# A minibinder against rubrerythrin

The target was rubrerythrin from Clostridia, possibly a single domain of it.

Target sequence: MEEANEVKITDYDRLMRAWENSMELARDFEVYSKRVDDEELREVFKKFAEEEGMHASKFREFLLKYQQRNT

Starting binder, 93 residues: ETVDQQLVRLMFQSGRGFDKVYGPPGDSYPLPSPEAVRRALREKLAAEKANIAEYKAILREDGSLSPFLRRLFEEFLAVKEATARRLEELLRQ

This is the structural model for those sequences.
């Protein structure tokens, strides 16, 4: 019971940091995809932005769950 | 929902959120030369390697990580390692 409700501060901090890094990378890759002239590089950067965006979305989902349970 | 929709939702929560936090995407980020592109690739590779090292440290040093979070970081680590390899290949060209 207590173990199920316990949130280690390192887990929350790690999720927060991972989320922030993924958000920054997603934005940077998206910006780069719109600025490069090479079509292959545009597609590569767009793919990277999409992948980091998916990571950020997942991390945020769990951050919200941890905030609601153990803030 | 699509990845683009997820990015918009995460970065913009009400109209102007993305631009307010990060500024408008615009022509102020020039990557006009091959050297600027390679520098950007090197910077992103370095950032990706730092994230990979951080994920590995989380997976090794903290045995209290829940099984679900452990799997999540493992899955994303594999994607980040693939991204780093692709960045290295681009830099060799």
């Amino acid at each position: 019971m207590e173990e199920a409700n316990e949130v280690k501060i390192t887990d929350y901090d790690r999720l927060m940091r991972a989320w922030e890094n993924s958000m920054e990378l997603a934005r940077d890759f998206e910006v780069y995809s719109k600025r490069v002239d090479d079509e292959e590089l545009r597609e590569v950067f767009k793919k990277f932005a999409e992948e980091e965006g998916m990571h950020a979305s997942k991390f945020r989902e769990f951050l919200l769950k941890y905030q609601q349970r153990n803030t | 929902e699509t990845v683009d929709q997820q990015l918009v939702r995460l970065m913009f929560q009400s109209g102007r959120g993305f631009d307010k936090v990060y500024g408008p995407p615009g022509d102020s980020y020039p990557l006009p030369s091959p050297e600027a592109v390679r520098r950007a690739l090197r910077e992103k590779l370095a950032a990706e390697k730092a994230n990979i090292a951080e994920y590995k440290a989380i997976l090794r040093e903290d045995g209290s990580l829940s099984p679900f979070l452990r799997r999540l970081f493992e899955e994303f680590l594999a994607v980040k390692e693939a991204t780093a390899r692709r960045l290295e290949e681009l830099l060799r060209q």

All the structures and binding outcomes here were computed, and none was measured.

## Helix 3 and the loop before it

Let's begin with K44A, in the binder's helix 3. Against the starting design, it won on predicted affinity by a wide margin. Lys44 had lain against the target's Asp28, Phe29 and Tyr32, forming a salt bridge with Asp28. Alanine only grazed the target's Phe29, Tyr32 and Phe45, and the binder shifted. Presumably this aromatic patch accommodated a methyl group better than a long, charged chain. This design became the incumbent, the best so far.

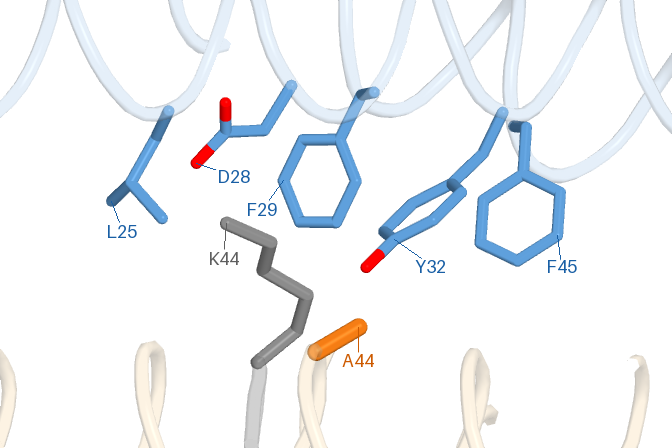
K44A near the target's Leu25, Asp28, Phe29, Tyr32 and Phe45, with the old side chain gray, the new one orange and target residues blue. In every panel, a dashed line is a polar contact in that particular model; the description keeps to bonds found in a majority of the models.

The next design combined L31Y, A40S and P67L, after which predicted affinity was lower. In the binder's loop, Leu31 had rested on the target's Arg35 and shared a backbone hydrogen bond with it, whereas tyrosine found no steady partner. Ser40 in helix 3 loosened alanine's contact with the target's Tyr32, and position 67 in helix 4 stayed unengaged. The pose moved, and the weakened hold around Arg35 may have been the cost.

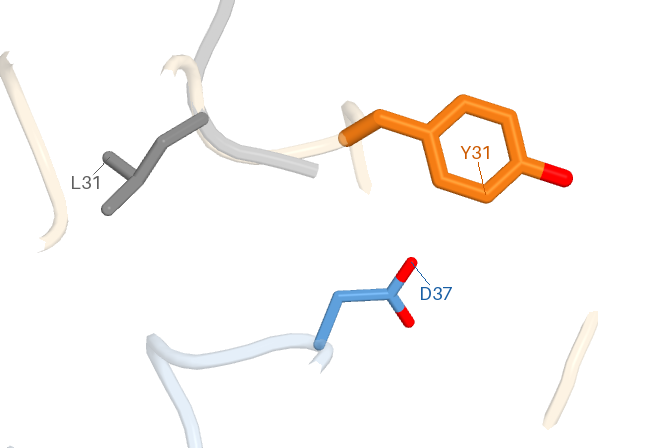
L31Y near the target's Asp37, with the old binder laid onto the new pose.

With P25L, P32M and F68E together, modelled binding went up sharply. None of the old residues had held a steady contact, nor did the new Leu25. But Met32, in the loop, lay against the target's Tyr32 and Arg35 and made a backbone hydrogen bond with Arg35. Unlike proline, methionine has a backbone NH to offer. In helix 4, Glu68 met the target's Phe62 and formed a salt bridge with its Lys65. The pose shifted too, so no single substitution could take the credit. All three were carried into the new incumbent.

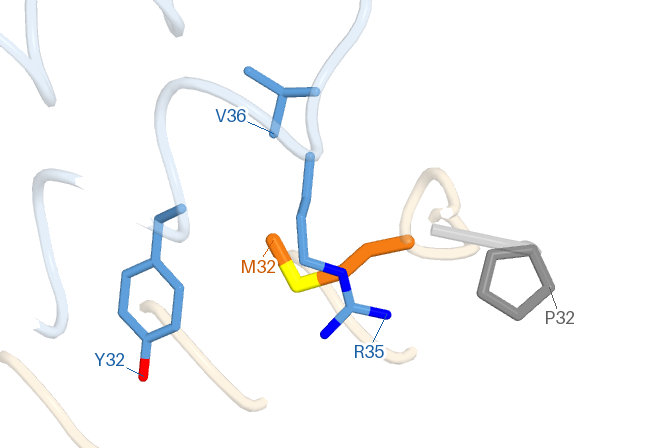
P32M beside the target's Tyr32, Arg35 and Val36, with the old binder laid onto the new pose.

## Aromatic side chains and position 32

The predicted affinity of the F76Y variant came out about even with the incumbent's. Either ring, projecting from helix 4, sat against the target's His55, Lys58 and Phe59, and the added hydroxyl brought no new partner. Phenylalanine stayed.

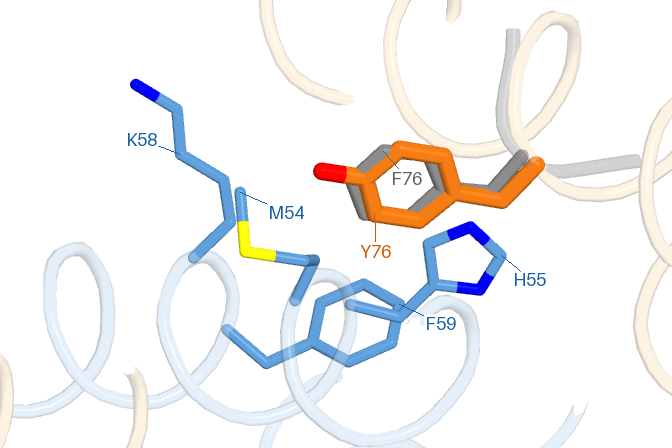
F76Y among the target's Met54, His55, Lys58 and Phe59.

The prediction for F12I, in helix 1, was that it left binding essentially unchanged. Phe12 had covered the target's Ala49, Glu50 and Gly53, while isoleucine made no lasting contact. That patch apparently contributed little. The substitution was not kept.

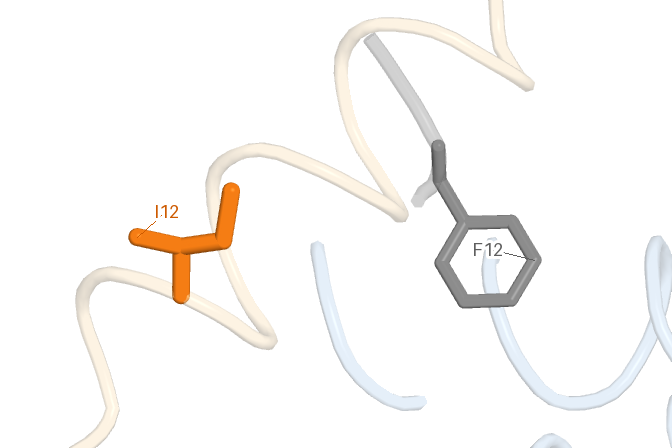
F12I, with the old binder laid onto the new pose and no target residue close enough to draw.

Under M32D, predicted affinity went down. Aspartate lost both methionine's contacts with the target's Tyr32 and Arg35 and the backbone hydrogen bond, and the pose shifted. You might expect an acid to suit a nearby arginine, but no salt bridge appeared. A longer, nonpolar chain seemed the better fit, and Met32 remained.

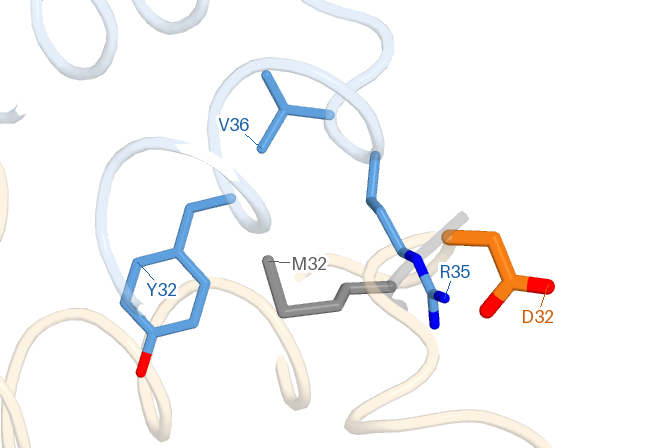
M32D beside the target's Tyr32, Arg35 and Val36.

## Around the target's Glu52, Asp11 and Phe62

Against the incumbent, a design carrying Q5E, E48L and F76Y lost on predicted affinity. In helix 1, Glu5 gave up glutamine's contact with the target's Arg60. In helix 3, Leu48 removed a negative charge from beside the target's Glu52 but only brushed that residue and the target's Leu25. Tyr76 kept the ring's usual partners. Since F76Y alone had tied, suspicion fell on the other two, without separating them.

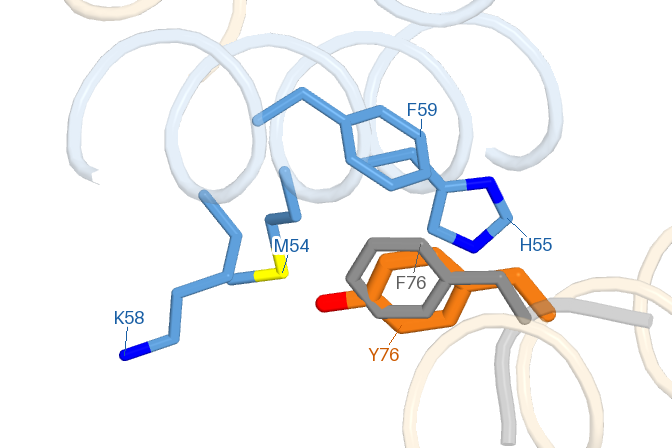
F76Y with the target's Met54, His55, Lys58 and Phe59.

After E48N alone, computed affinity was lower. Glu48 had sat close to the target's Glu52, like charge against like, and asparagine removed that pairing while making only slight contact. The contacts did not explain the loss, though asparagine is generally less comfortable in a helix. Glu48 stayed.

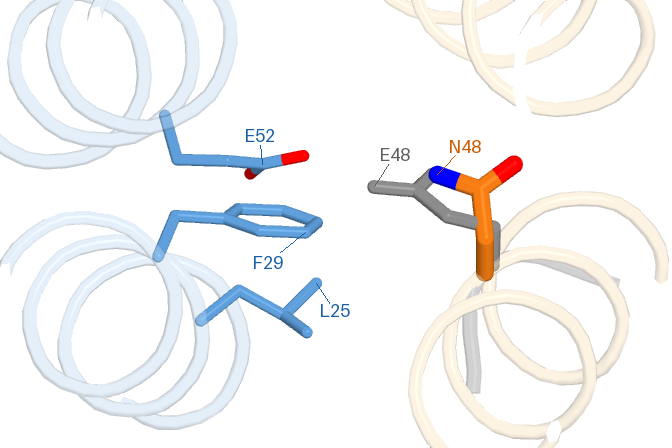
E48N near the target's Leu25, Phe29 and Glu52.

With L65V, in the loop before helix 4, predicted binding stayed roughly put. Leucine had skimmed the target's Asp11, and valine skimmed both Asp11 and Arg14. Neither nonpolar chain had much purchase on these charged residues, and the incumbent stood.

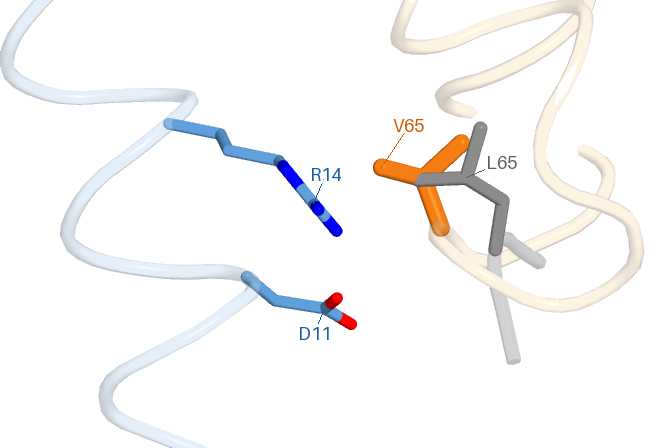
L65V near the target's Asp11 and Arg14.

The predicted affinity of a design with L69N, L72F and K80R, all in helix 4, came out behind the incumbent's. Leu69 had touched the target's Leu15 and Phe62, and asparagine kept only Phe62. Phe72 retained leucine's partners, the target's Lys58, Phe59 and Phe62. Arg80 preserved the salt bridge to the target's Glu52, adding a hydrogen bond to its Ser22 and contact with its His55. A polar amide in a hydrophobic patch was a plausible culprit, but it was never tested alone.

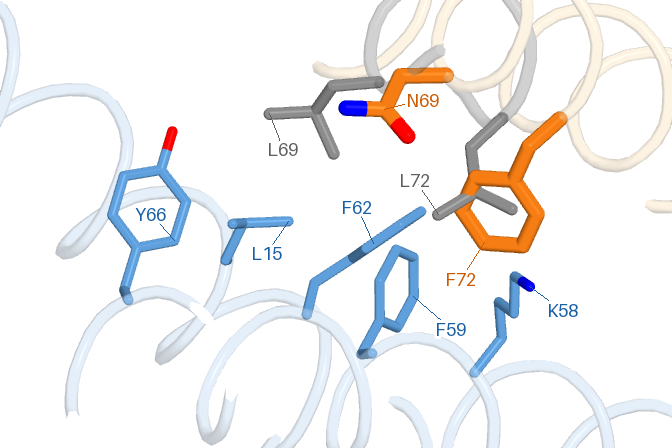
L72F and L69N among the target's Leu15, Lys58, Phe59, Phe62 and Tyr66.

The expectation for S64Y, another loop substitution, was that binding would hardly change. Serine had lightly touched the target's Lys8 and Asp11, and tyrosine settled against its Val7 instead. Meanwhile, the binder's Glu68 lost its salt bridge to the target's Lys65, so gains and losses may have cancelled. Serine was retained.

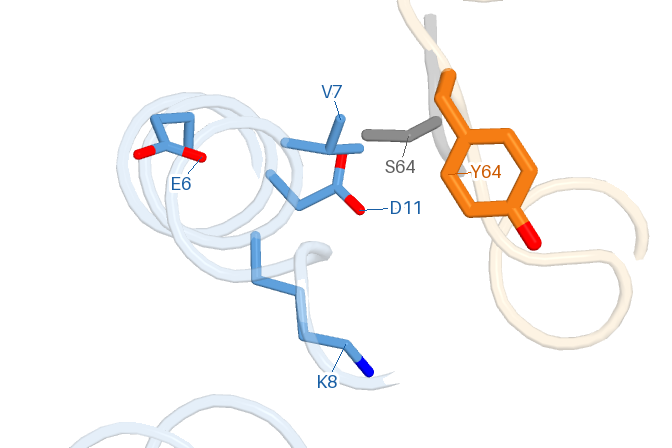
S64Y near the target's Glu6, Val7, Lys8 and Asp11.

## Facing the target's Ala18, Glu30 and Val31

Under M11N, in helix 1, predicted affinity held about steady. Methionine had only just reached the target's Glu30, and asparagine had no stable partner. There was probably little to lose, and the incumbent was unchanged.

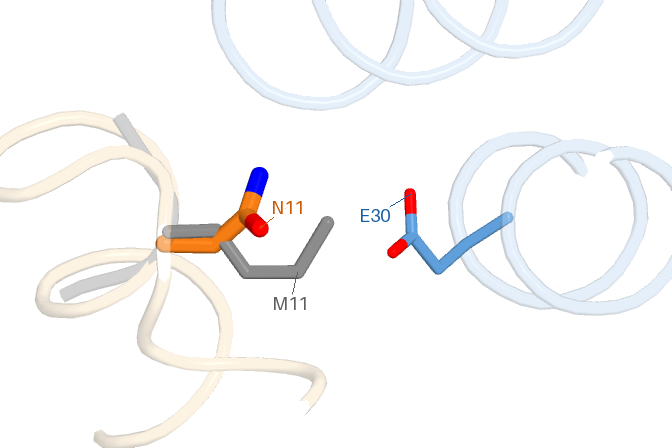
M11N near the target's Glu30.

Against the incumbent, the Y55L variant lost on modelled affinity. From helix 3, Tyr55 had reached the target's Ala18 and Phe59, and leucine held neither. A hydrogen bond from the binder's Thr83 to the target's Glu51 also disappeared. The ring's reach probably mattered, although its contacts had also lapsed under F76Y without a predicted penalty. Tyrosine stayed.

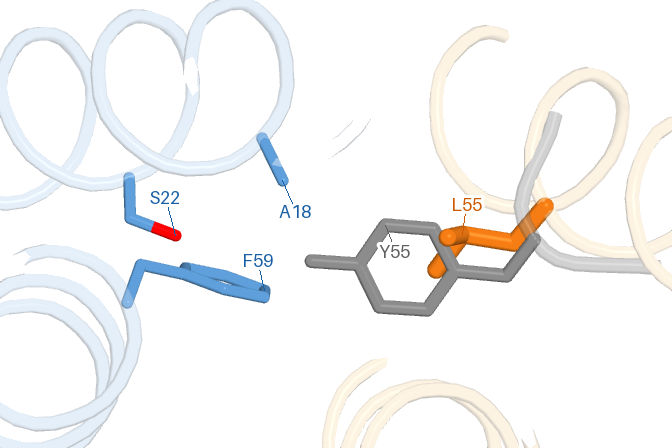
Y55L near the target's Ala18, Ser22 and Phe59.

After Y22L, in helix 2, predicted affinity was much the same. A glancing contact with the target's Arg27 gave way to an equally light one with its Val31, suggesting that this position bore little load. The substitution was set aside.

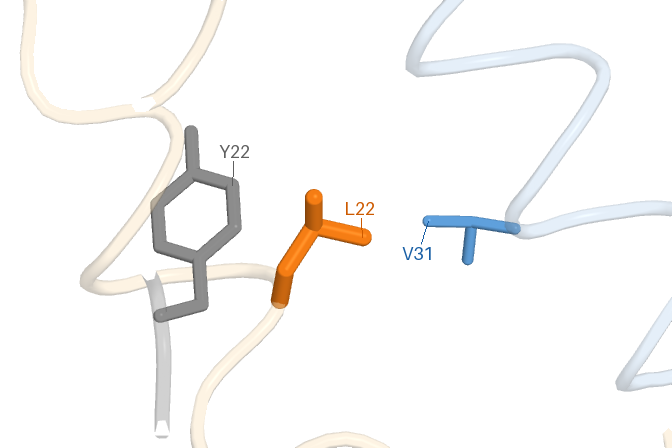
Y22L near the target's Val31, with the old binder laid onto the new pose.

With L25I, computed binding stayed about where it was. Neither isomer at this loop position engaged the target steadily, so there was no evident reason to replace leucine.

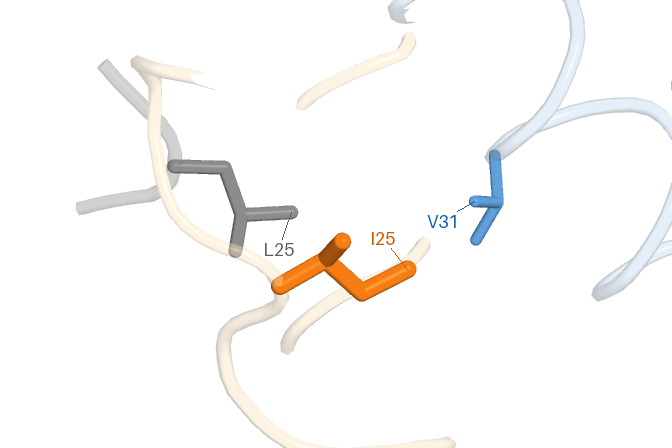
L25I near the target's Val31, with the old binder laid onto the new pose.

The predicted affinity of a design with D4V, L31I and L87I came out roughly even. Val4, in helix 1, gained a contact with the target's Glu50 that aspartate had lacked. Ile31 kept leucine's place against the target's Arg35, Val36 and Asp37, and Ile87, in helix 4, stayed on its Phe48. The pose shifted and the binder's Phe12 lost its contacts, but the conservative swaps preserved theirs. None was adopted.

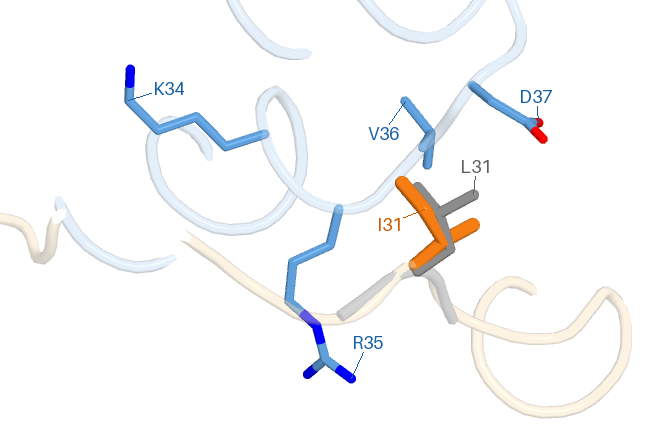
L31I beside the target's Lys34, Arg35, Val36 and Asp37.

## The interface as a whole

The best design overall carried K44A, P25L, P32M and F68E. Its predicted binding was far stronger than the starting binder's, and its interface was modelled with confidence.

Final sequence: ETVDQQLVRLMFQSGRGFDKVYGPLGDSYPLMSPEAVRRALREALAAEKANIAEYKAILREDGSLSPELRRLFEEFLAVKEATARRLEELLRQ

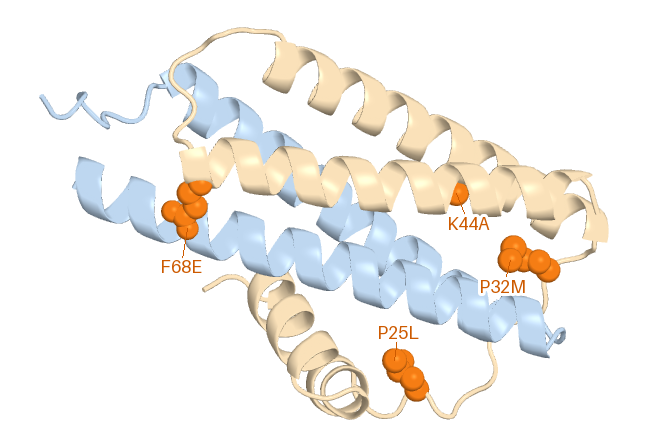
The final complex, with the target pale blue, the binder pale orange and side chains that differ from the start as orange spheres.

So what did this target want? The predictions favored a small side chain at binder position 44, facing the target's Phe29, even at the price of a salt bridge. They favored aliphatic residues at binder positions 31 and 32, with a backbone hydrogen bond to the target's Arg35. Along helix 4, the favored design laid Leu69, Leu72, Phe73 and Phe76 over the target's surface around Phe59 and Phe62, with tyrosine tolerated at 76. Nearby, binder position 55 preferred tyrosine to leucine. Salt bridges accompanied this packing, including binder Glu68 to target Lys65 and binder Lys80 to target Glu52, though neither was tested in isolation.

The predictions argued against lysine at binder position 44, aspartate at 32 and asparagine at 48, and, less certainly, against tyrosine at 31 and asparagine at 69. Binder positions 11, 12, 22, 25, 64 and 65 accepted the substitutions tried with little change. Above all, the predictions favored a close fit at the target's aromatic patches and around its Arg35.